# Nanobody design against a bacterial HPt domain-containing protein

The target is an HPt domain-containing protein from bacteria.

Target sequence: MTTINHNRLNSILLLSVKNKPQILQMLQNLINNAPQHIALLNQFVVAEQTEQARQLLHKVRGSFATIGADELAKQALILEDQLAAVSAIAPEAIQPFIALYQQSCSELQTVVNSHASQPCEPTEKLDLNNLHRLLLTQNMQACNVVLQGNTELKQLLPEKQAALFFHLVASLDFAAAARLLQDHLPTGTLGK

Starting nanobody, numbered sequentially: QVQLVESGGGLVQTGGSLRLSCAASGRTSSINDMGWFRQAPGKEREFVSSIDLDDGYTFYANSVKGRFTISRDNAKNTVYLQMNSLKAEDTAVYYCAALTDFDDPDGDIIFRIYWGQGTQVTVSS

Structure prediction before any mutation:
Amino acid sequence: MTTINHNRLNSILLLSVKNKPQILQMLQNLINNAPQHIALLNQFVVAEQTEQARQLLHKVRGSFATIGADELAKQALILEDQLAAVSAIAPEAIQPFIALYQQSCSELQTVVNSHASQPCEPTEKLDLNNLHRLLLTQNMQACNVVLQGNTELKQLLPEKQAALFFHLVASLDFAAAARLLQDHLPTGTLGK
Amino acid sequence: QVQLVESGGGLVQTGGSLRLSCAASGRTSSINDMGWFRQAPGKEREFVSSIDLDDGYTFYANSVKGRFTISRDNAKNTVYLQMNSLKAEDTAVYYCAALTDFDDPDGDIIFRIYWGQGTQVTVSS
Repeated sequence: MTTINHNRLNSILLLSVKNKPQILQMLQNLINNAPQHIALLNQFVVAEQTEQARQLLHKVRGSFATIGADELAKQALILEDQLAAVSAIAPEAIQPFIALYQQSCSELQTVVNSHASQPCEPTEKLDLNNLHRLLLTQNMQACNVVLQGNTELKQLLPEKQAALFFHLVASLDFAAAARLLQDHLPTGTLGK
Repeated sequence: QVQLVESGGGLVQTGGSLRLSCAASGRTSSINDMGWFRQAPGKEREFVSSIDLDDGYTFYANSVKGRFTISRDNAKNTVYLQMNSLKAEDTAVYYCAALTDFDDPDGDIIFRIYWGQGTQVTVSS
């Protein structure tokens, strides 16, 4: 069962190639904040701090609706409305929401991991064969690879050719960028 | 806080052209990117094209590259999609989208996407 609308989330990531790293960081922050939010929600419900519980649910609803977690947002609204109508709810009443919250974050983590160009290493090694393949197949991930490998590409290509290469990639002329790599890198640099 | 209004859709023959417009209003200074998506009956919404409003770089889906051109008029807060060499497969509702950012009360940066109402494009033989 999927709790994240992957098409909508991918739409956000596709709309802004330049902001993709910041969007991925926002998604990771949403994931990382969930344990604290769950702990606070439990505390607020047990202590009958209904306004604080409602404010937290409102924040979670707004954030997760934006990124396509529609069922989580719907359940948050239902709980917000219940807390507005009564001064307290049983702690058991929020457990299905908490489970859905955890599941939604687990699915979101999978999406974040699948879109990361693997920046877990500060200096990710440029894979020229992978870049060439991405360019030949018109894959938008080529933009991310070029961005992360900028310094290495400047060292591998003559200055004029590096500037042209970056321009071609930014213009999405990936076929021309692929030809430029093939033509101007040292013989044997690109495999098959 | 951002409103998007599309126009320019309609009926056109295969091989014809249409130009879509999307006017943004409201808090337009927060818009980072604008673009177009489309949804054919019974299919999921798919990316068509986008433009970065800071540096003007454009991106296109493979299925439309070479036939469609996105452009902008920042003075009018409007983006355009010039669609040439239209095919039956291009029949869809076309949606304008805008990506914005804002700070939430905790100081986190949140990105938000806004959608227009959509405009129908129908390509007939």

All structures and outcomes here are computed predictions, unverified by experiment.

## D33H

Replacing D33 in CDR1 with histidine weakens predicted binding. The aspartate hydrogen-bonds to target S16 and N19 and rests against S16. The histidine candidate has no reliable pose, suggesting that the larger ring substitutes poorly for this short polar side chain.

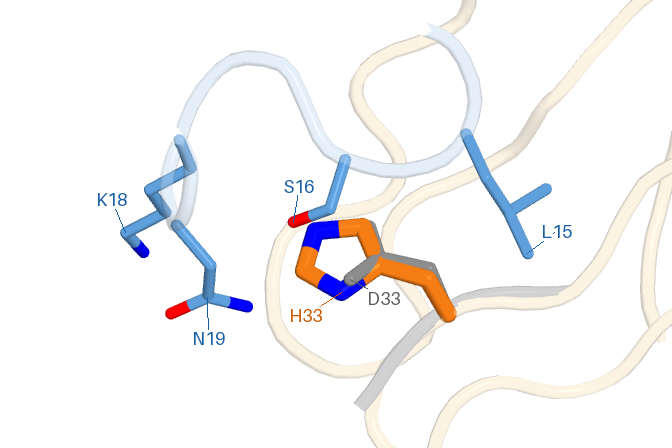
D33H overlaid on the earlier pose near target L15, S16, K18 and N19, with the old side chain gray, the new one orange and target residues blue. Each close-up shows one of several predicted models, with close polar atoms joined by dashes; the text follows the consensus of the predictions, so the two can differ.

## T58Y

T58Y in CDR2 ranks about the same as the starting design. Threonine has no stable target contact, while tyrosine meets target L147 in a shifted pose. The new contact brings no net benefit, and T58 stays.

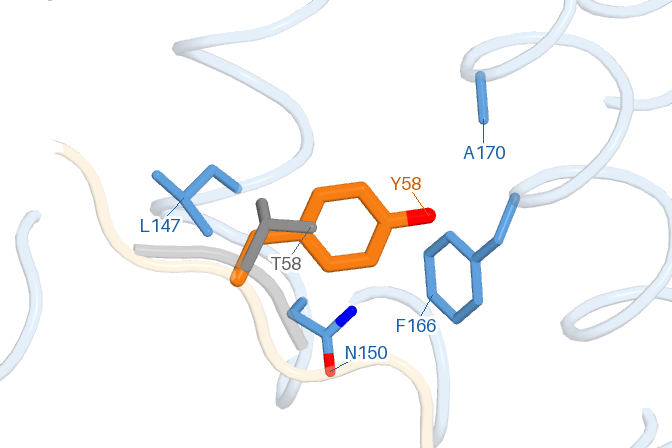
T58Y with target L147, N150, F166 and A170.

## D108Q

With D108Q in CDR3, predicted binding is stronger. The aspartate makes no lasting contact, whereas the longer, neutral glutamine lies against target N29, so extra reach may help. This candidate becomes the working design.

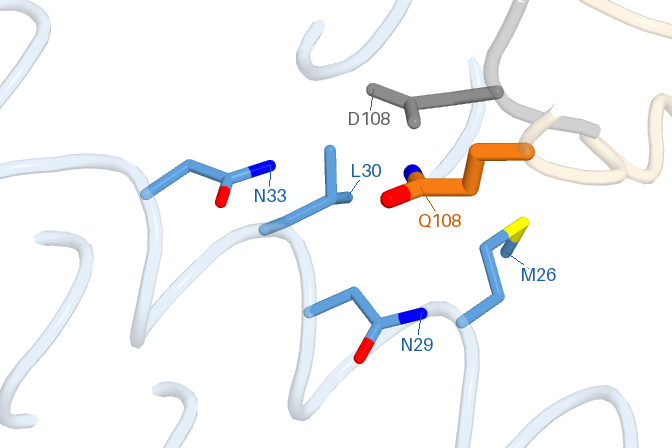
D108Q with target M26, N29, L30 and N33.

## D33I

The CDR1 replacement D33I ranks far worse than the working design, and no dependable pose emerges. Isoleucine cannot reproduce aspartate's side-chain hydrogen bonds to target S16 and N19, a likely reason for the drop.

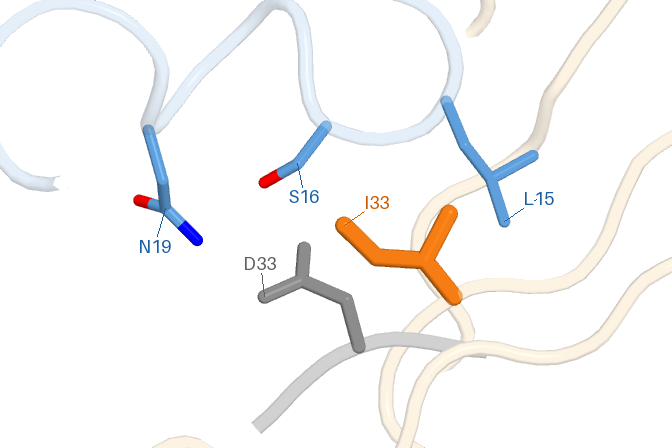
D33I with target L15, S16 and N19.

## D55N and I113L

Pairing D55N in CDR2 with I113L in CDR3 gives a poorer predicted binder. D55 forms a salt bridge with target K18, and I113 fits against target S11, I12 and L15. The candidate's pose is uncertain, and either the lost charge or the altered branching could be responsible.

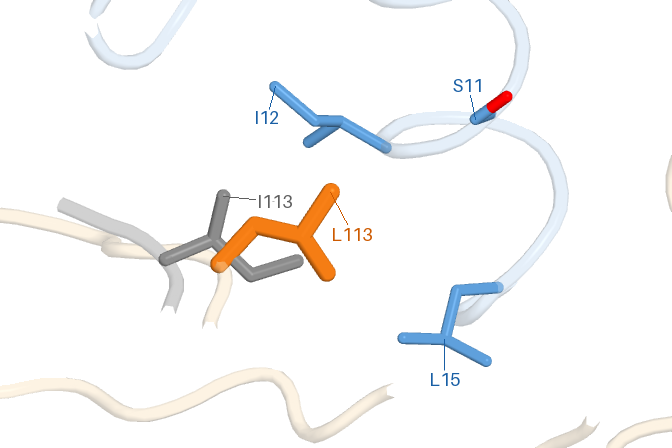
I113L with target S11, I12 and L15.

## D104N

D104N in CDR3 ranks worse. The aspartate only grazes target K59, and asparagine holds no stable contact. Binder L99 gains packing on target I12, but binder D106 loses its salt bridge to target K59 and binder I110 leaves target M26. D104 may therefore help position the loop.

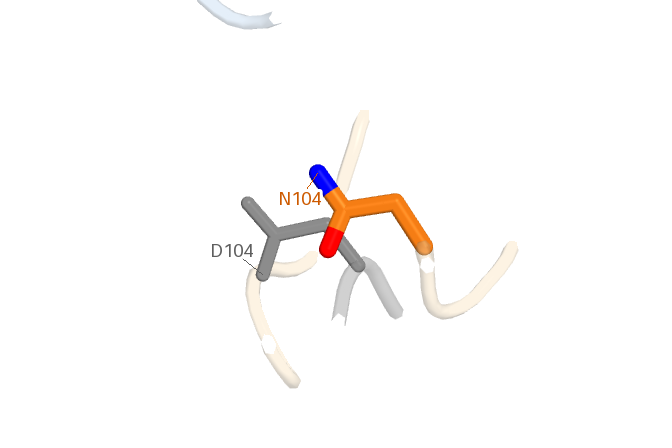
D104N, with no target residue close enough to draw.

## D55E and Y57D

Together, the CDR2 replacements D55E and Y57D make a better predicted binder, and both enter the working design. E55 preserves the salt bridge to target K18, while neither tyrosine nor aspartate at 57 engages the target consistently. More negative charge near the lysine may help, but neither replacement can be credited alone.

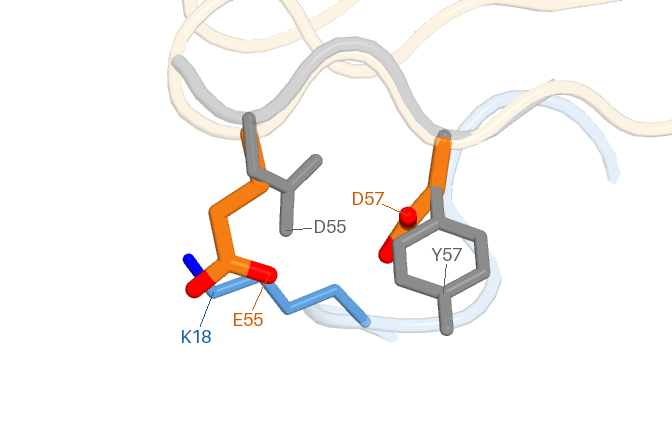
D55E and Y57D with target K18.

## F102Y

Predicted binding strengthens with F102Y in CDR3, which is carried forward. The replacement adds a hydroxyl, but neither ring makes a persistent target contact in this comparison, so the contacts leave the gain unexplained.

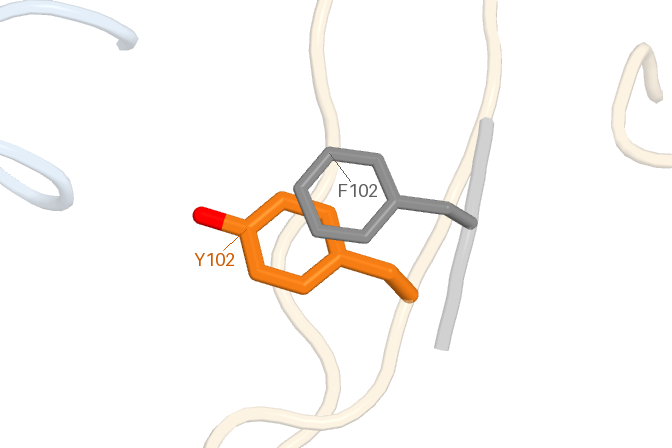
F102Y, with no target residue close enough to draw.

## F111W

F111W in CDR3 is a poorer predicted binder. Tryptophan covers the same target residues as phenylalanine: N19, Q22, I23 and M26. However, a hydrogen bond that binder Q108 makes to target N33 in the working design disappears. The bulkier ring may fit less comfortably.

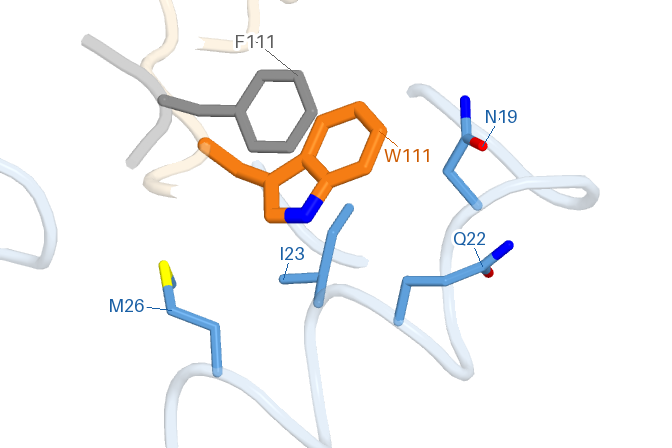
F111W with target N19, Q22, I23 and M26.

## F111L

Leucine at the same position, F111L, makes predicted binding far weaker. Of phenylalanine's partners it keeps only target I23, and the pose moves. Hydrogen bonds are lost from binder D33, Q108 and the R45 backbone to target N19, N33 and N7, respectively.

Binder D57 gains a salt bridge to target K18 and binder L99 reaches target I12, without making up the difference. The site appears to need a broad, flat side chain.

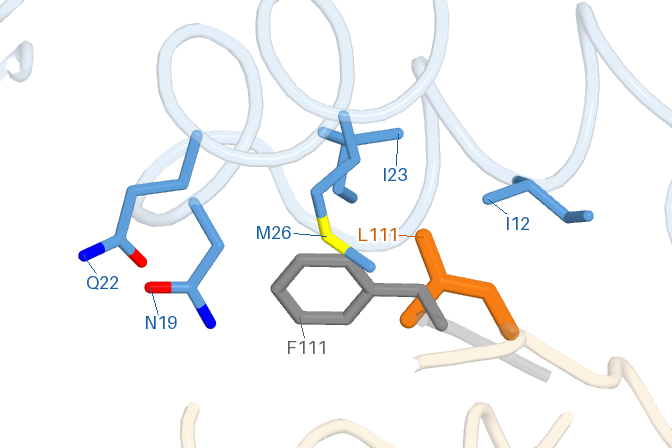
F111L with target I12, N19, Q22, I23 and M26.

## D106G

The candidate carrying D106G in CDR3 ranks far worse. Glycine removes the salt bridge to target K59 and makes no stable contact, and binder Q108 loses its hydrogen bond to target N33. The missing charge pair is a likely cause, perhaps alongside a more flexible loop.

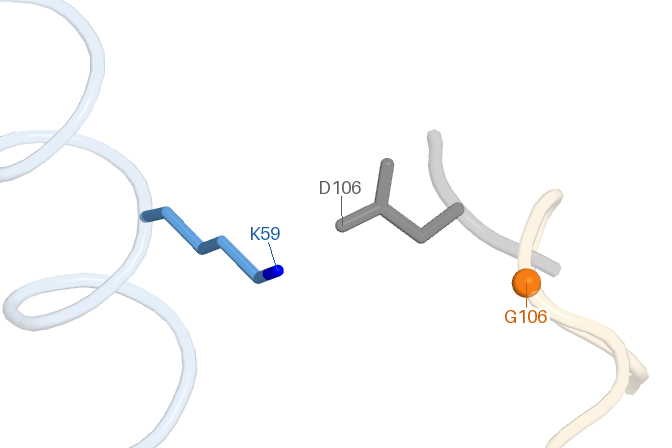
D106G with target K59.

## A98L

At the base of CDR3, A98L weakens predicted binding. Alanine and leucine both merely brush target L15, so the added bulk buys no packing. Crowding is possible, though the contacts do not show it.

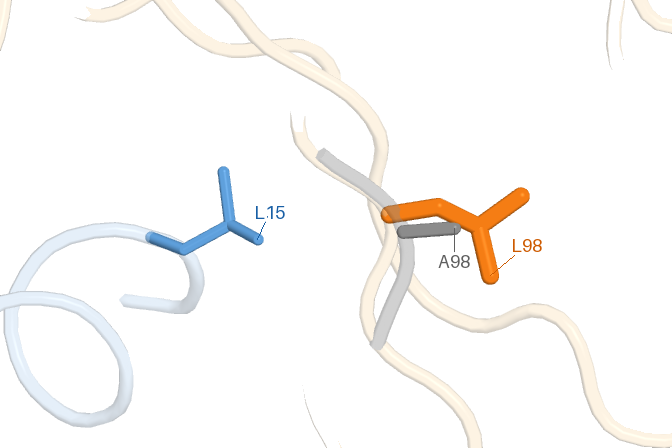
A98L with target L15.

## F111P

F111P in CDR3 yields a far poorer predicted binder. Proline retains target I23 and M26 but gives up N19 and Q22. Binder D33 and the R45 backbone lose their hydrogen bonds to target N19 and N7, and binder A97 leaves target L15.

New contacts from binder D57, L99 and D104 to target K18, I12 and S63, respectively, do not compensate. Proline probably covers too little surface and may also constrain the backbone.

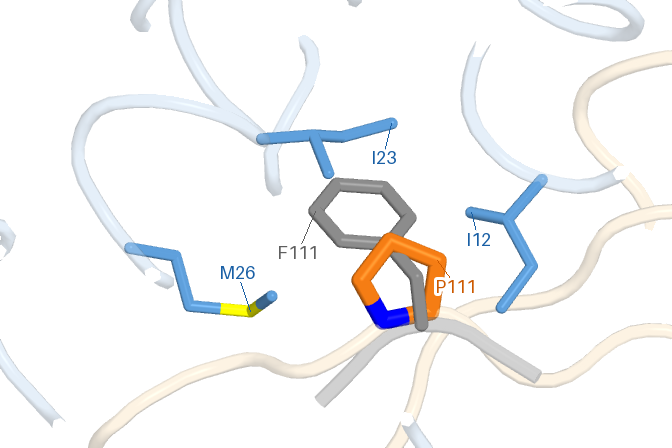
F111P with target I12, I23 and M26.

## E55D and F111W

Combining E55D in CDR2 with F111W in CDR3 ranks worse. E55 has no stable contact in this comparison, whereas binder D55 and D57 both form salt bridges with target K18. Tryptophan keeps phenylalanine's partners, and binder Q108 again loses its bond to target N33. Since F111W also ranks worse alone, the extra charge pairing appears not to offset it.

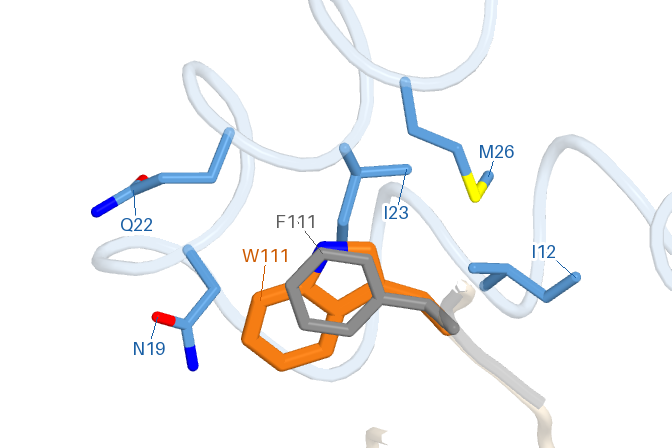
F111W with target I12, N19, Q22, I23 and M26.

## G35V

Predicted binding is far weaker with G35V in CDR1. Glycine only just reaches target L15, and the valine candidate cannot be placed reliably. A branched side chain may take up room that the target leucine needs.

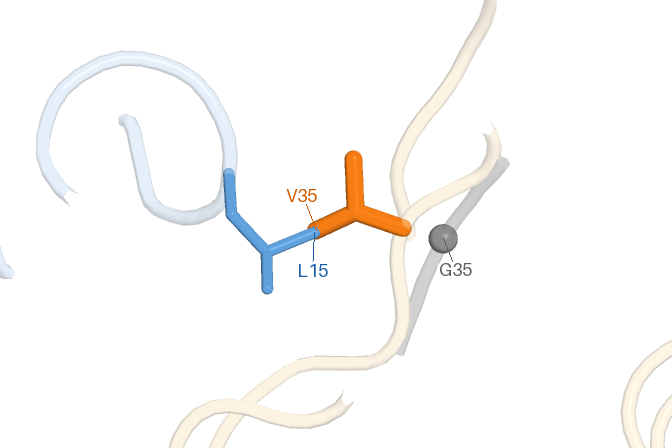
G35V overlaid on the earlier pose near target L15.

## F111Y

F111Y in CDR3 leaves predicted binding essentially unchanged. Tyrosine lies against the same target N19, Q22, I23 and M26, consistent with a preference for a ring of phenylalanine's size. The working design keeps F111.

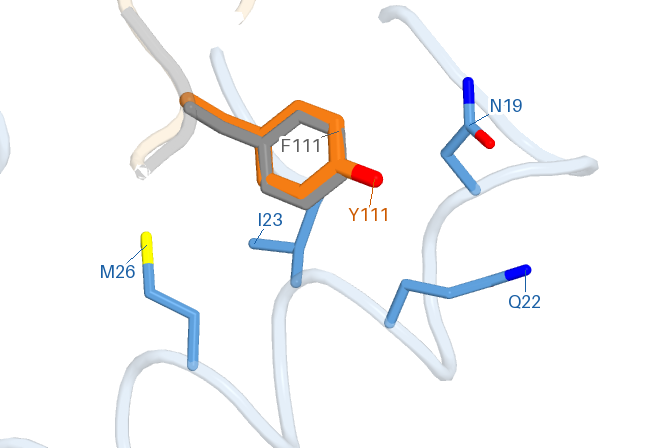
F111Y with target N19, Q22, I23 and M26.

## I110M

The CDR3 replacement I110M ranks better and joins the working design. Isoleucine touches only target M26, while the longer, flexible methionine also reaches target L30 and S63. This wider packing plausibly explains the gain. Binder Q108 loses its hydrogen bond to target N33 here too, so that bond seems dispensable.

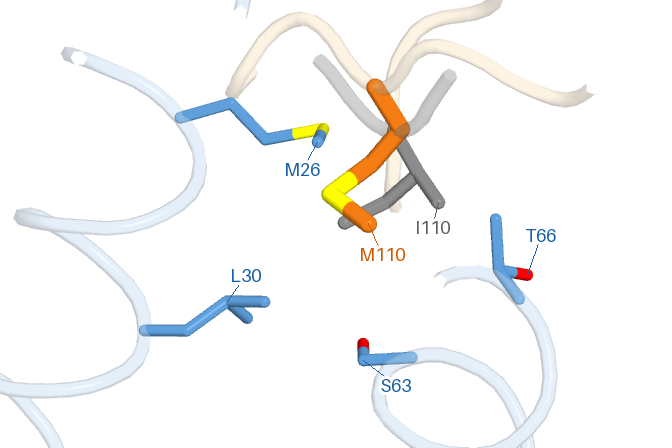
I110M with target M26, L30, S63 and T66.

## D33L

D33L in CDR1 is a far poorer predicted binder, with no trustworthy pose. Like isoleucine, leucine lacks the polar group that bonds to target S16 and N19. Histidine also falls short, suggesting that aspartate's size or charge matters as well as polarity.

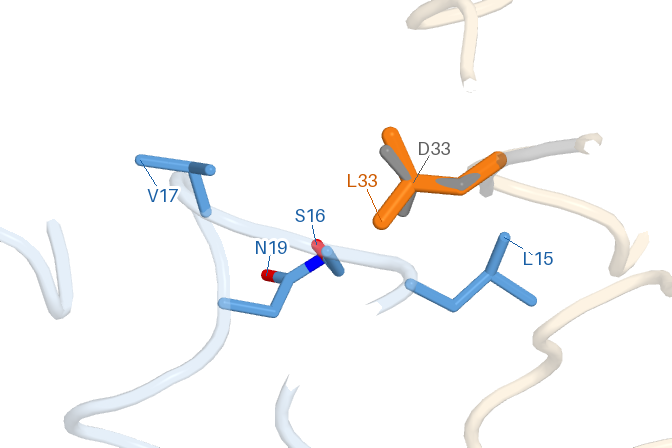
D33L overlaid on the earlier pose near target L15, S16, V17 and N19.

## The resulting design and what the target favors

The best design carries D55E, Y57D, F102Y, D108Q and I110M. It ranks far better than the start and has a confidently predicted interface.

Final sequence: QVQLVESGGGLVQTGGSLRLSCAASGRTSSINDMGWFRQAPGKEREFVSSIDLDEGDTFYANSVKGRFTISRDNAKNTVYLQMNSLKAEDTAVYYCAALTDYDDPDGQIMFRIYWGQGTQVTVSS

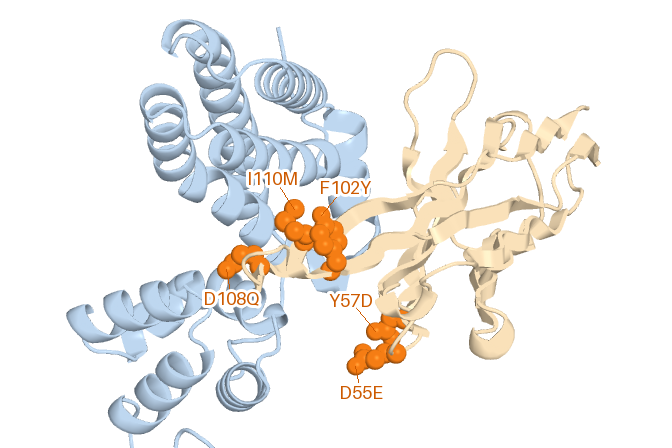
The whole final complex, with the target pale blue, the binder pale orange and side chains that differ from the start as orange spheres.

The predictions favor nonpolar packing along the target's helices. Binder F37, L99 and I113 gather around target L15, while binder F47, F59 and W115 meet target L14, V17 and S11, respectively. Binder position 111 suits phenylalanine or tyrosine against target N19, Q22, I23 and M26, and position 110 suits methionine spanning target M26, L30 and S63.

The favored polar anchors are binder D33 at target S16 and N19, and binder D106 at target K59, with D104 kept nearby. An acidic CDR2 complements target K18, whose salt bridges in the final model come from binder D52 and D54. That model also shows binder Y102 hydrogen-bonding to target T66. Glutamine is preferred to aspartate at binder position 108.

The predictions argue against histidine or hydrophobic replacements at binder position 33, added bulk at 35 and 98, removing the charge at 104 or 106, and leucine, proline or tryptophan at 111.